Substitutions in a minibinder against an SCP2 domain-containing protein

Target, an SCP2 domain-containing protein: MLEILLTMQQRLDASPHLLRLGKLFCETVLIEVEDRSFYLQFRDGHLVSITPGPSAKTPWRFALRTDKAALAAFWEPVPKPGFHDIFGLVKIGRGRIDGDILALVKNLRFFKEFMALGRPAAGGEKPA

Starting binder: GNVFDFEGLTIEFIDYYYDKKEGVYRYEFELKLKGRTKRLVIDYDENAYDEILKYIANRSNDDFDFERFLRQ

A model of the two together, with the target as the first chain:
């Protein structure tokens, strides 16, 4: 889990388009996968910190809560329908978003593309 | 579904689906402000934030704090 997040951090830093898209995104996001959690701190579109949880005192703007199998399916090179989008996970009952969903929707394109950075590198455009 | 409330604005995730006619995936949210409701449907290329601001502007008579909303 942490290794994939560190890879996503590096890929974000190498993505001028995505950094521009997230230029105003300065939030802390909680990613919870069953019994493990990580706090992702963003500043000006950069992922500046990844801190393992749990931590009851660490503030976060919104959280994505899911299970290992669902997140693994989401990060497959070509995810199956329902597993290819974080809101797809919510629809099929494998994901939950807590907290400030407005902050997520405000930055939807940035955050969904960031989450997809965990997939093995594949050519071409990201499917809609 | 997931619901959030900010200064009288409520937003709820309703659905994520494939639009067979247009060949795209869509996100559906429900916005509520001052007892009125709007269904917001966007796709990957649309800016949901701009649509939310338009909805608020159409329902506000200068009593909504846009500066505080923008800073959240």

Every structure and binding verdict here comes from computation rather than experiment.

Hypothetically, would F to M at position 13, replacing a second-strand ring that rests against the target's helical F87 and V90, make binding worse or better? Prediction: Far worse. The candidate has no reliable placement, suggesting that this greasy patch prefers a flat ring to a flexible chain.

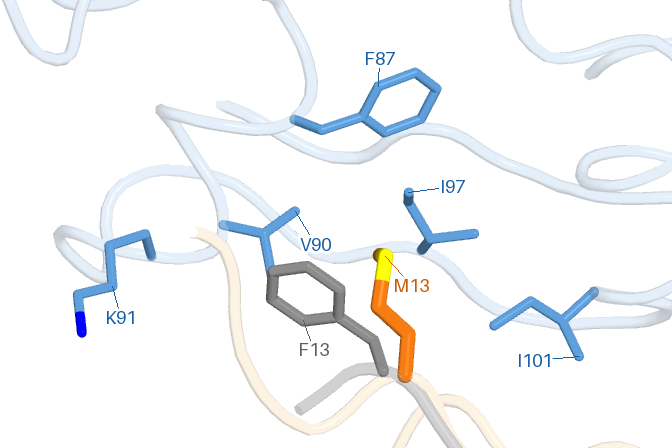
F to M at position 13 near target F87 and V90, with the old side chain gray, the new one orange and target residues blue. Dashes in these pictures mark polar contacts in a single prediction; the description keeps to bonds found in a majority of the models.

Binder D15 forms a salt bridge with target K91, which Y17, on the same strand, only grazes. Do D to Y at position 15 and Y to M at position 17 strengthen binding? Prediction: No, binding weakens, and the pose is uncertain. Losing the charge pair is a plausible cause, though the substitutions are not separated.

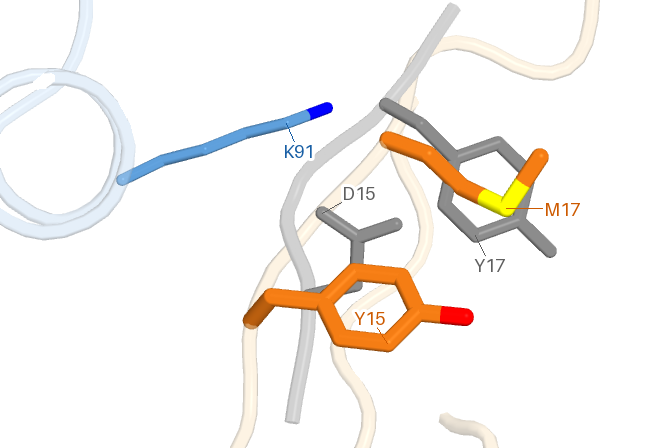
D to Y at position 15 and Y to M at position 17, with target K91.

This candidate combines F to M at position 13, D to E at position 15, Y to S at position 25 and F to Y at position 29. The old residues meet target F87 and V90, K91, H84, and F87 and V105, respectively. Which binds more tightly, candidate or running best? Prediction: The running best, by far. No dependable complex emerges; M13 alone already does that, so the others cannot be judged.

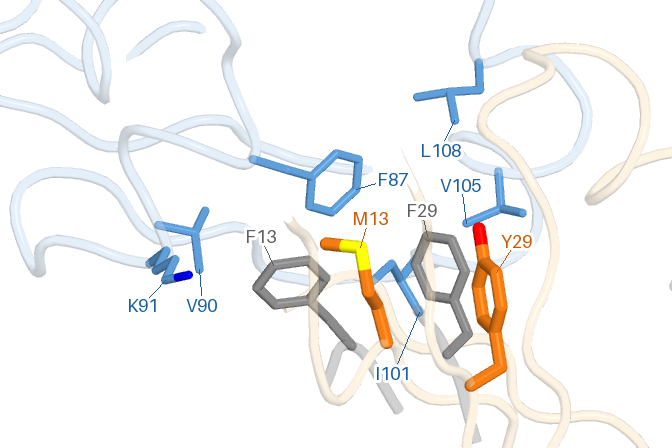
F to M at position 13 and F to Y at position 29, overlaid on the earlier pose near target F87, V90 and V105.

Binder I11, in the second strand, touches target L102 and V105. Is I to L at position 11 expected to keep, gain or lose binding? Prediction: Likely to gain. L11 meets target I101 and L102, while binder Y49 picks up L102 and binder F4 leaves G99. Leucine's different branching may suit this hydrophobic helix. The candidate becomes the running best.

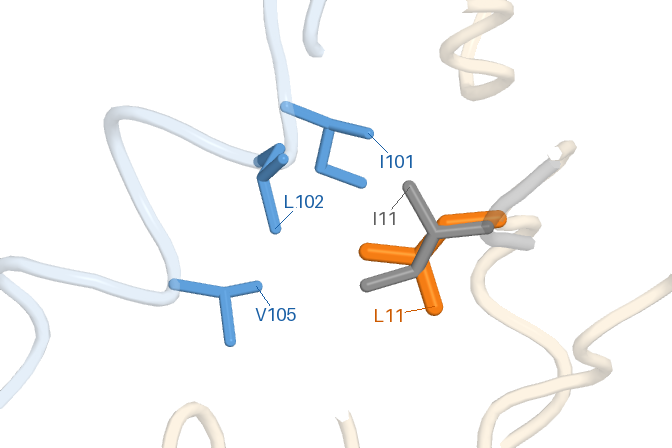
I to L at position 11, with target I101, L102 and V105.

Binder F4, in the first strand, lies against target D100 and L102; A48, in the first helix, hardly reaches target V105. Would F to Y at position 4 with A to I at position 48 make binding worse or better? Prediction: Better. Y4 adds target I101, I48 settles against V105, and binder Y44 gains D85. Isoleucine may fill space that alanine left empty, though either substitution could be responsible. Both are carried forward.

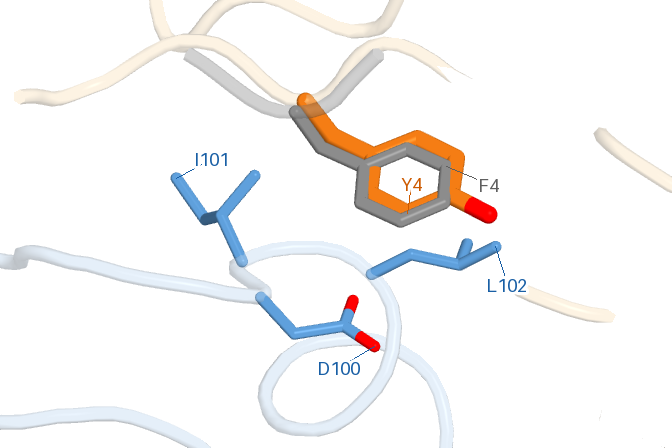
F to Y at position 4, with target D100, I101 and L102.

Binder Y4 covers target D100, I101 and L102, and third-strand F29 touches target F87 and V105. Do Y to M at position 4 and F to W at position 29 bring stronger binding? Prediction: No, binding weakens. W29 adds target I101 and binder Q72 gains L102 and K106, but M4 loses D100 and binder L11 loses L102. The bulkier tryptophan may displace its neighbors, or the ring at position 4 may be missed.

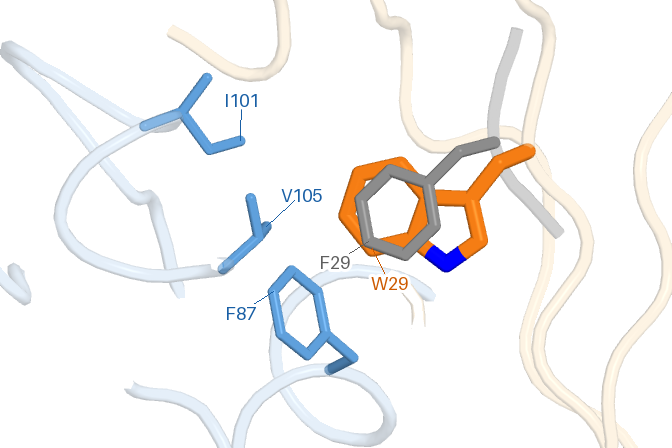
F to W at position 29, with target F87, I101 and V105.

Binder G1 has no steady target contact, while F13 sits against target F87 and V90. Which binds more tightly, the running best or a candidate with G to D at position 1 and F to Y at position 13? Prediction: The running best, by a wide margin. The candidate cannot be placed with confidence. A hydroxyl may be unwelcome in that nonpolar patch, though D1 could contribute.

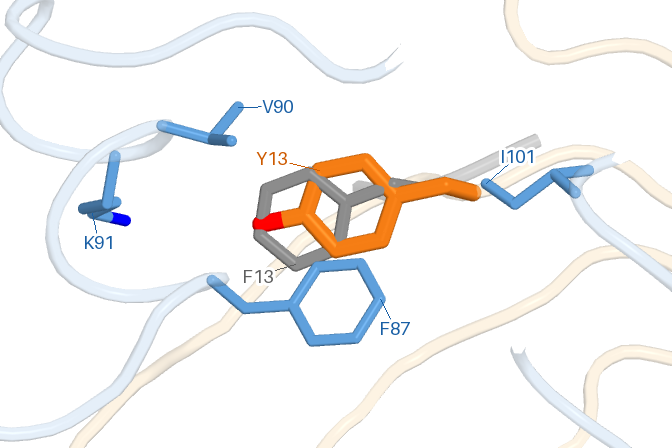
F to Y at position 13, with target F87 and V90.

Binder V3, in the first strand, brushes target G99 and I101. Should V to F at position 3 keep, gain or lose binding? Prediction: Likely to keep it. The larger ring still only skims those residues, apparently adding little buried surface. V3 stays.

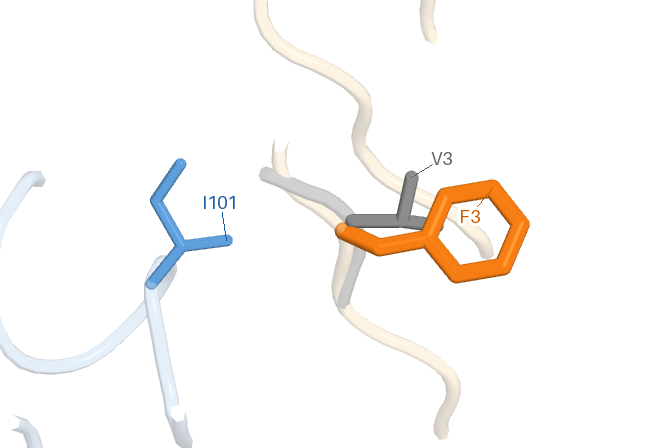
V to F at position 3, with target I101.

With L11, Y4 and I48 in place, binder F13 still contacts target F87 and V90. Would F to M at position 13 now make binding worse or better? Prediction: Far worse, again without a trustworthy pose. Gains elsewhere do not seem to compensate for the missing ring.

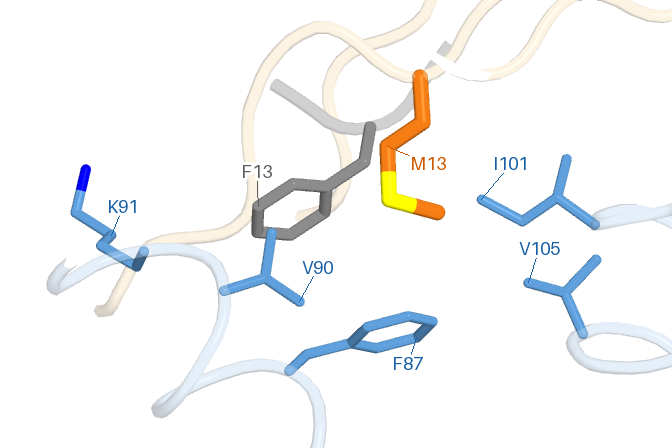
F to M at position 13, with target F87, V90 and V105.

Binder L11 now nestles against target L102 and V105. Does L to E at position 11 strengthen binding? Prediction: No, binding weakens greatly, and no convincing complex forms. A carboxylate here would probably shed its water with no positive partner in return.

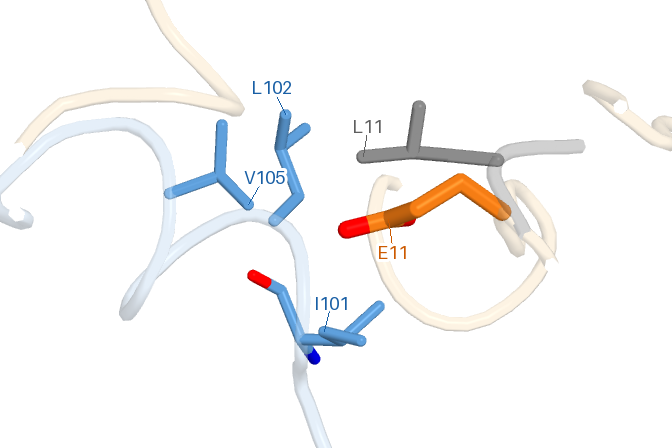
L to E at position 11, overlaid on the earlier pose with target I101, L102 and V105.

Binder Y4 touches target D100, I101 and L102. Compare Y to F at position 4 with the running best: which binds more tightly? Prediction: Neither; they look equivalent. F4 makes the same contacts, so the hydroxyl seems dispensable, which points to I48 as the source of the earlier joint gain. Y4 stays.

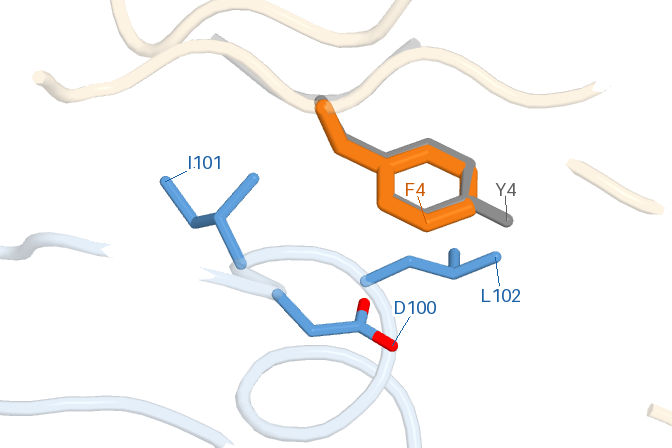
Y to F at position 4, with target D100, I101 and L102.

Binder Y25, in the third strand, touches target H84. Loop residue Y44 contacts target D85 and K112, with a backbone hydrogen bond to the latter, while D45 and E46 in the first helix make no lasting contact. Is a candidate with Y to W at position 25, Y to D at position 44, D to P at position 45 and E to D at position 46 expected to keep, gain or lose binding? Prediction: Likely to gain. W25 spreads across target loop residues P81, G82 and H84. D44 and D46 form salt bridges with target R109, and P45 leans on L108 and R109. Binder N2 gains a backbone-to-backbone hydrogen bond with target I97, while D15 keeps its salt bridge but fits less closely against K91. Broader loop coverage and charge pairing may both help, but no substitution earns sole credit. All four are carried forward.

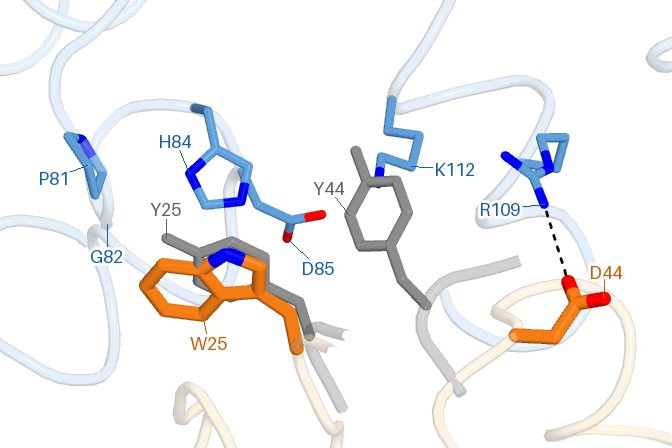
Y to W at position 25 and Y to D at position 44, with target P81, G82, H84, D85, R109 and K112.

Binder F13 and F29 flank target F87, while D15 and D44 pair with target K91 and R109. Would F to L at position 13, D to W at position 15, F to V at position 29 and D to W at position 44 together make binding worse or better? Prediction: Far worse. The pose is unreliable, plausibly because central rings and salt bridges disappear together.

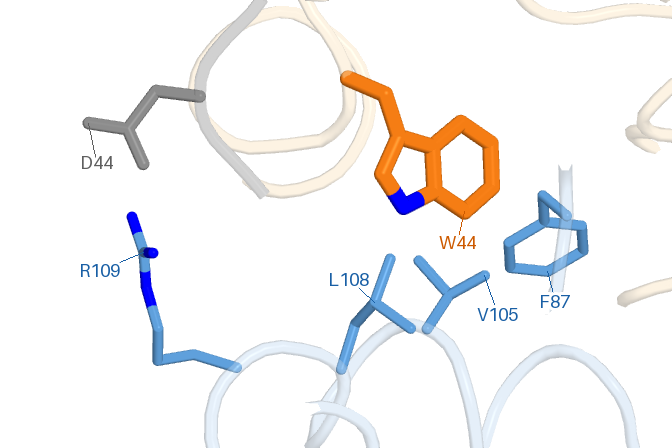
D to W at position 44, overlaid on the earlier pose with target L108 and R109.

Binder F13 remains against target F87 and V90. Does F to Y at position 13, by itself, strengthen binding? Prediction: No, binding weakens. Y13 keeps both contacts, and binder L11 and D15 move against target I101 and K91. However, binder N2 and Y16 lose backbone hydrogen bonds to target I97 and K91, and W25 leaves G82. Accommodating the hydroxyl may shift the binder.

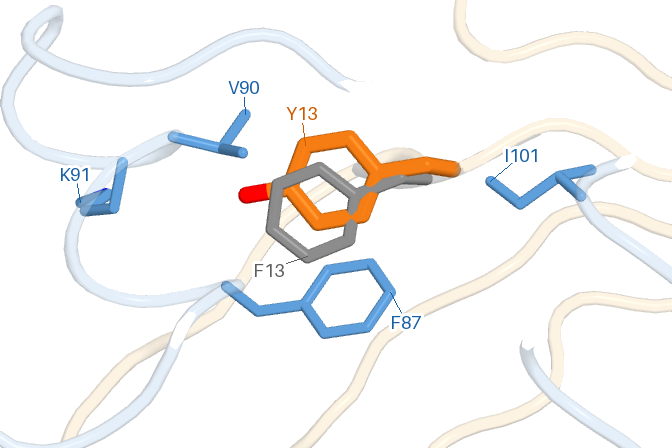
F to Y at position 13, with target F87, V90 and K91.

Binder Y49, in the first helix, lies across target L102 and K106. Which binds more tightly, the running best or Y to D at position 49? Prediction: The running best. D49 forms a salt bridge with K106 but abandons L102. Although binder I48 gains target L108 and binder F69 gains K106, an exposed charge pair probably cannot repay the lost hydrophobic cover.

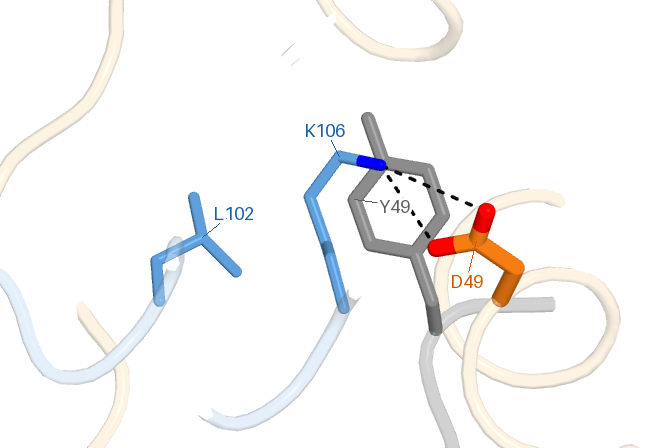
Y to D at position 49, with target L102 and K106.

Binder N47, also in that helix, has no regular target partner. Should N to L at position 47 keep, gain or lose binding? Prediction: Likely to keep it. Leucine finds no partner either, so its hydrophobicity presumably goes unused. N47 stays.

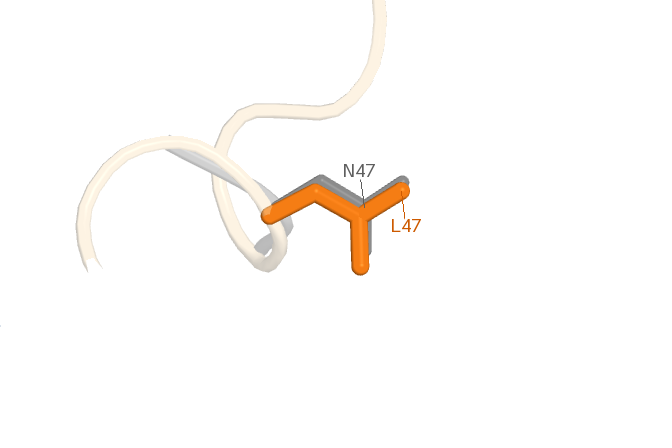
N to L at position 47, with no target residue close enough to draw.

Binder Y17 just grazes target K91. Would Y to W at position 17 make binding worse or better? Prediction: Neither. W17 makes the same marginal contact, suggesting that extra bulk at this edge achieves little. Y17 stays.

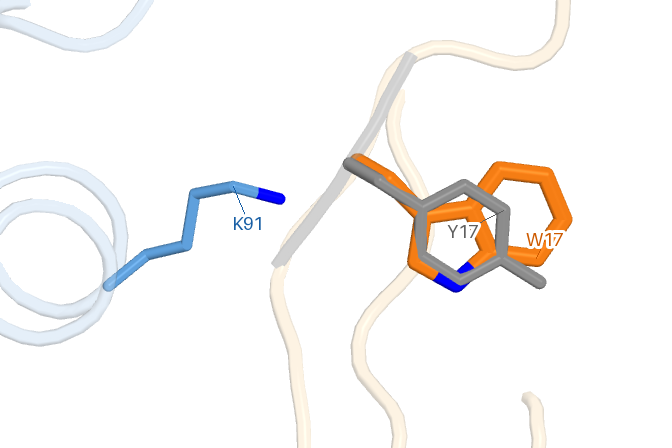
Y to W at position 17, with target K91.

The overall best carries Y4, L11, W25, D44, P45, D46 and I48, has a confidently modelled interface, and is predicted to bind far better than the starting binder.

Its sequence: GNVYDFEGLTLEFIDYYYDKKEGVWRYEFELKLKGRTKRLVIDDPDNIYDEILKYIANRSNDDFDFERFLRQ

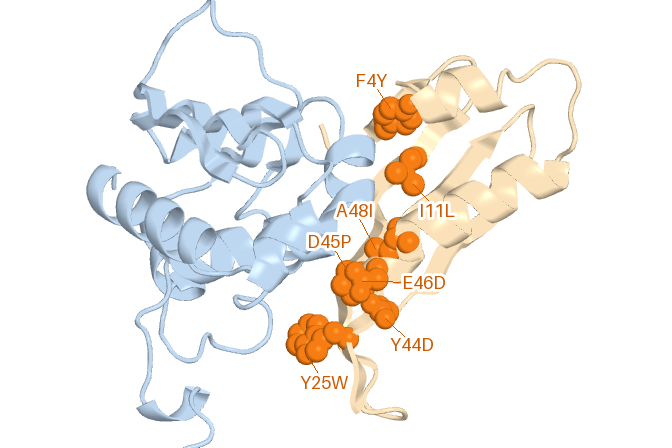
The final complex, with the target pale blue, the binder pale orange and side chains that differ from the start as orange spheres.

The predictions favor hydrophobic cover for the target's helices: binder F13 against F87 and V90, F29 against F87 and V105, I48 against V105, and L11, Y49 and either F or Y at position 4 around L102. They favor polar partners at the rim, with binder D15 at target K91 and, as part of a joint change, D44 and D46 at R109 beside P45, plus W25 over the P81 to H84 loop. Binder Y16 and Y27 hydrogen-bond to target H84 and to D85 and K112, respectively, and N2 to the I97 backbone, though none was varied.

The predictions disfavor methionine or tyrosine at binder position 13 and an acid at 11 or 49, even one that gains a salt bridge. Larger or greasier side chains tried at positions 3, 17 and 47 bring no expected benefit.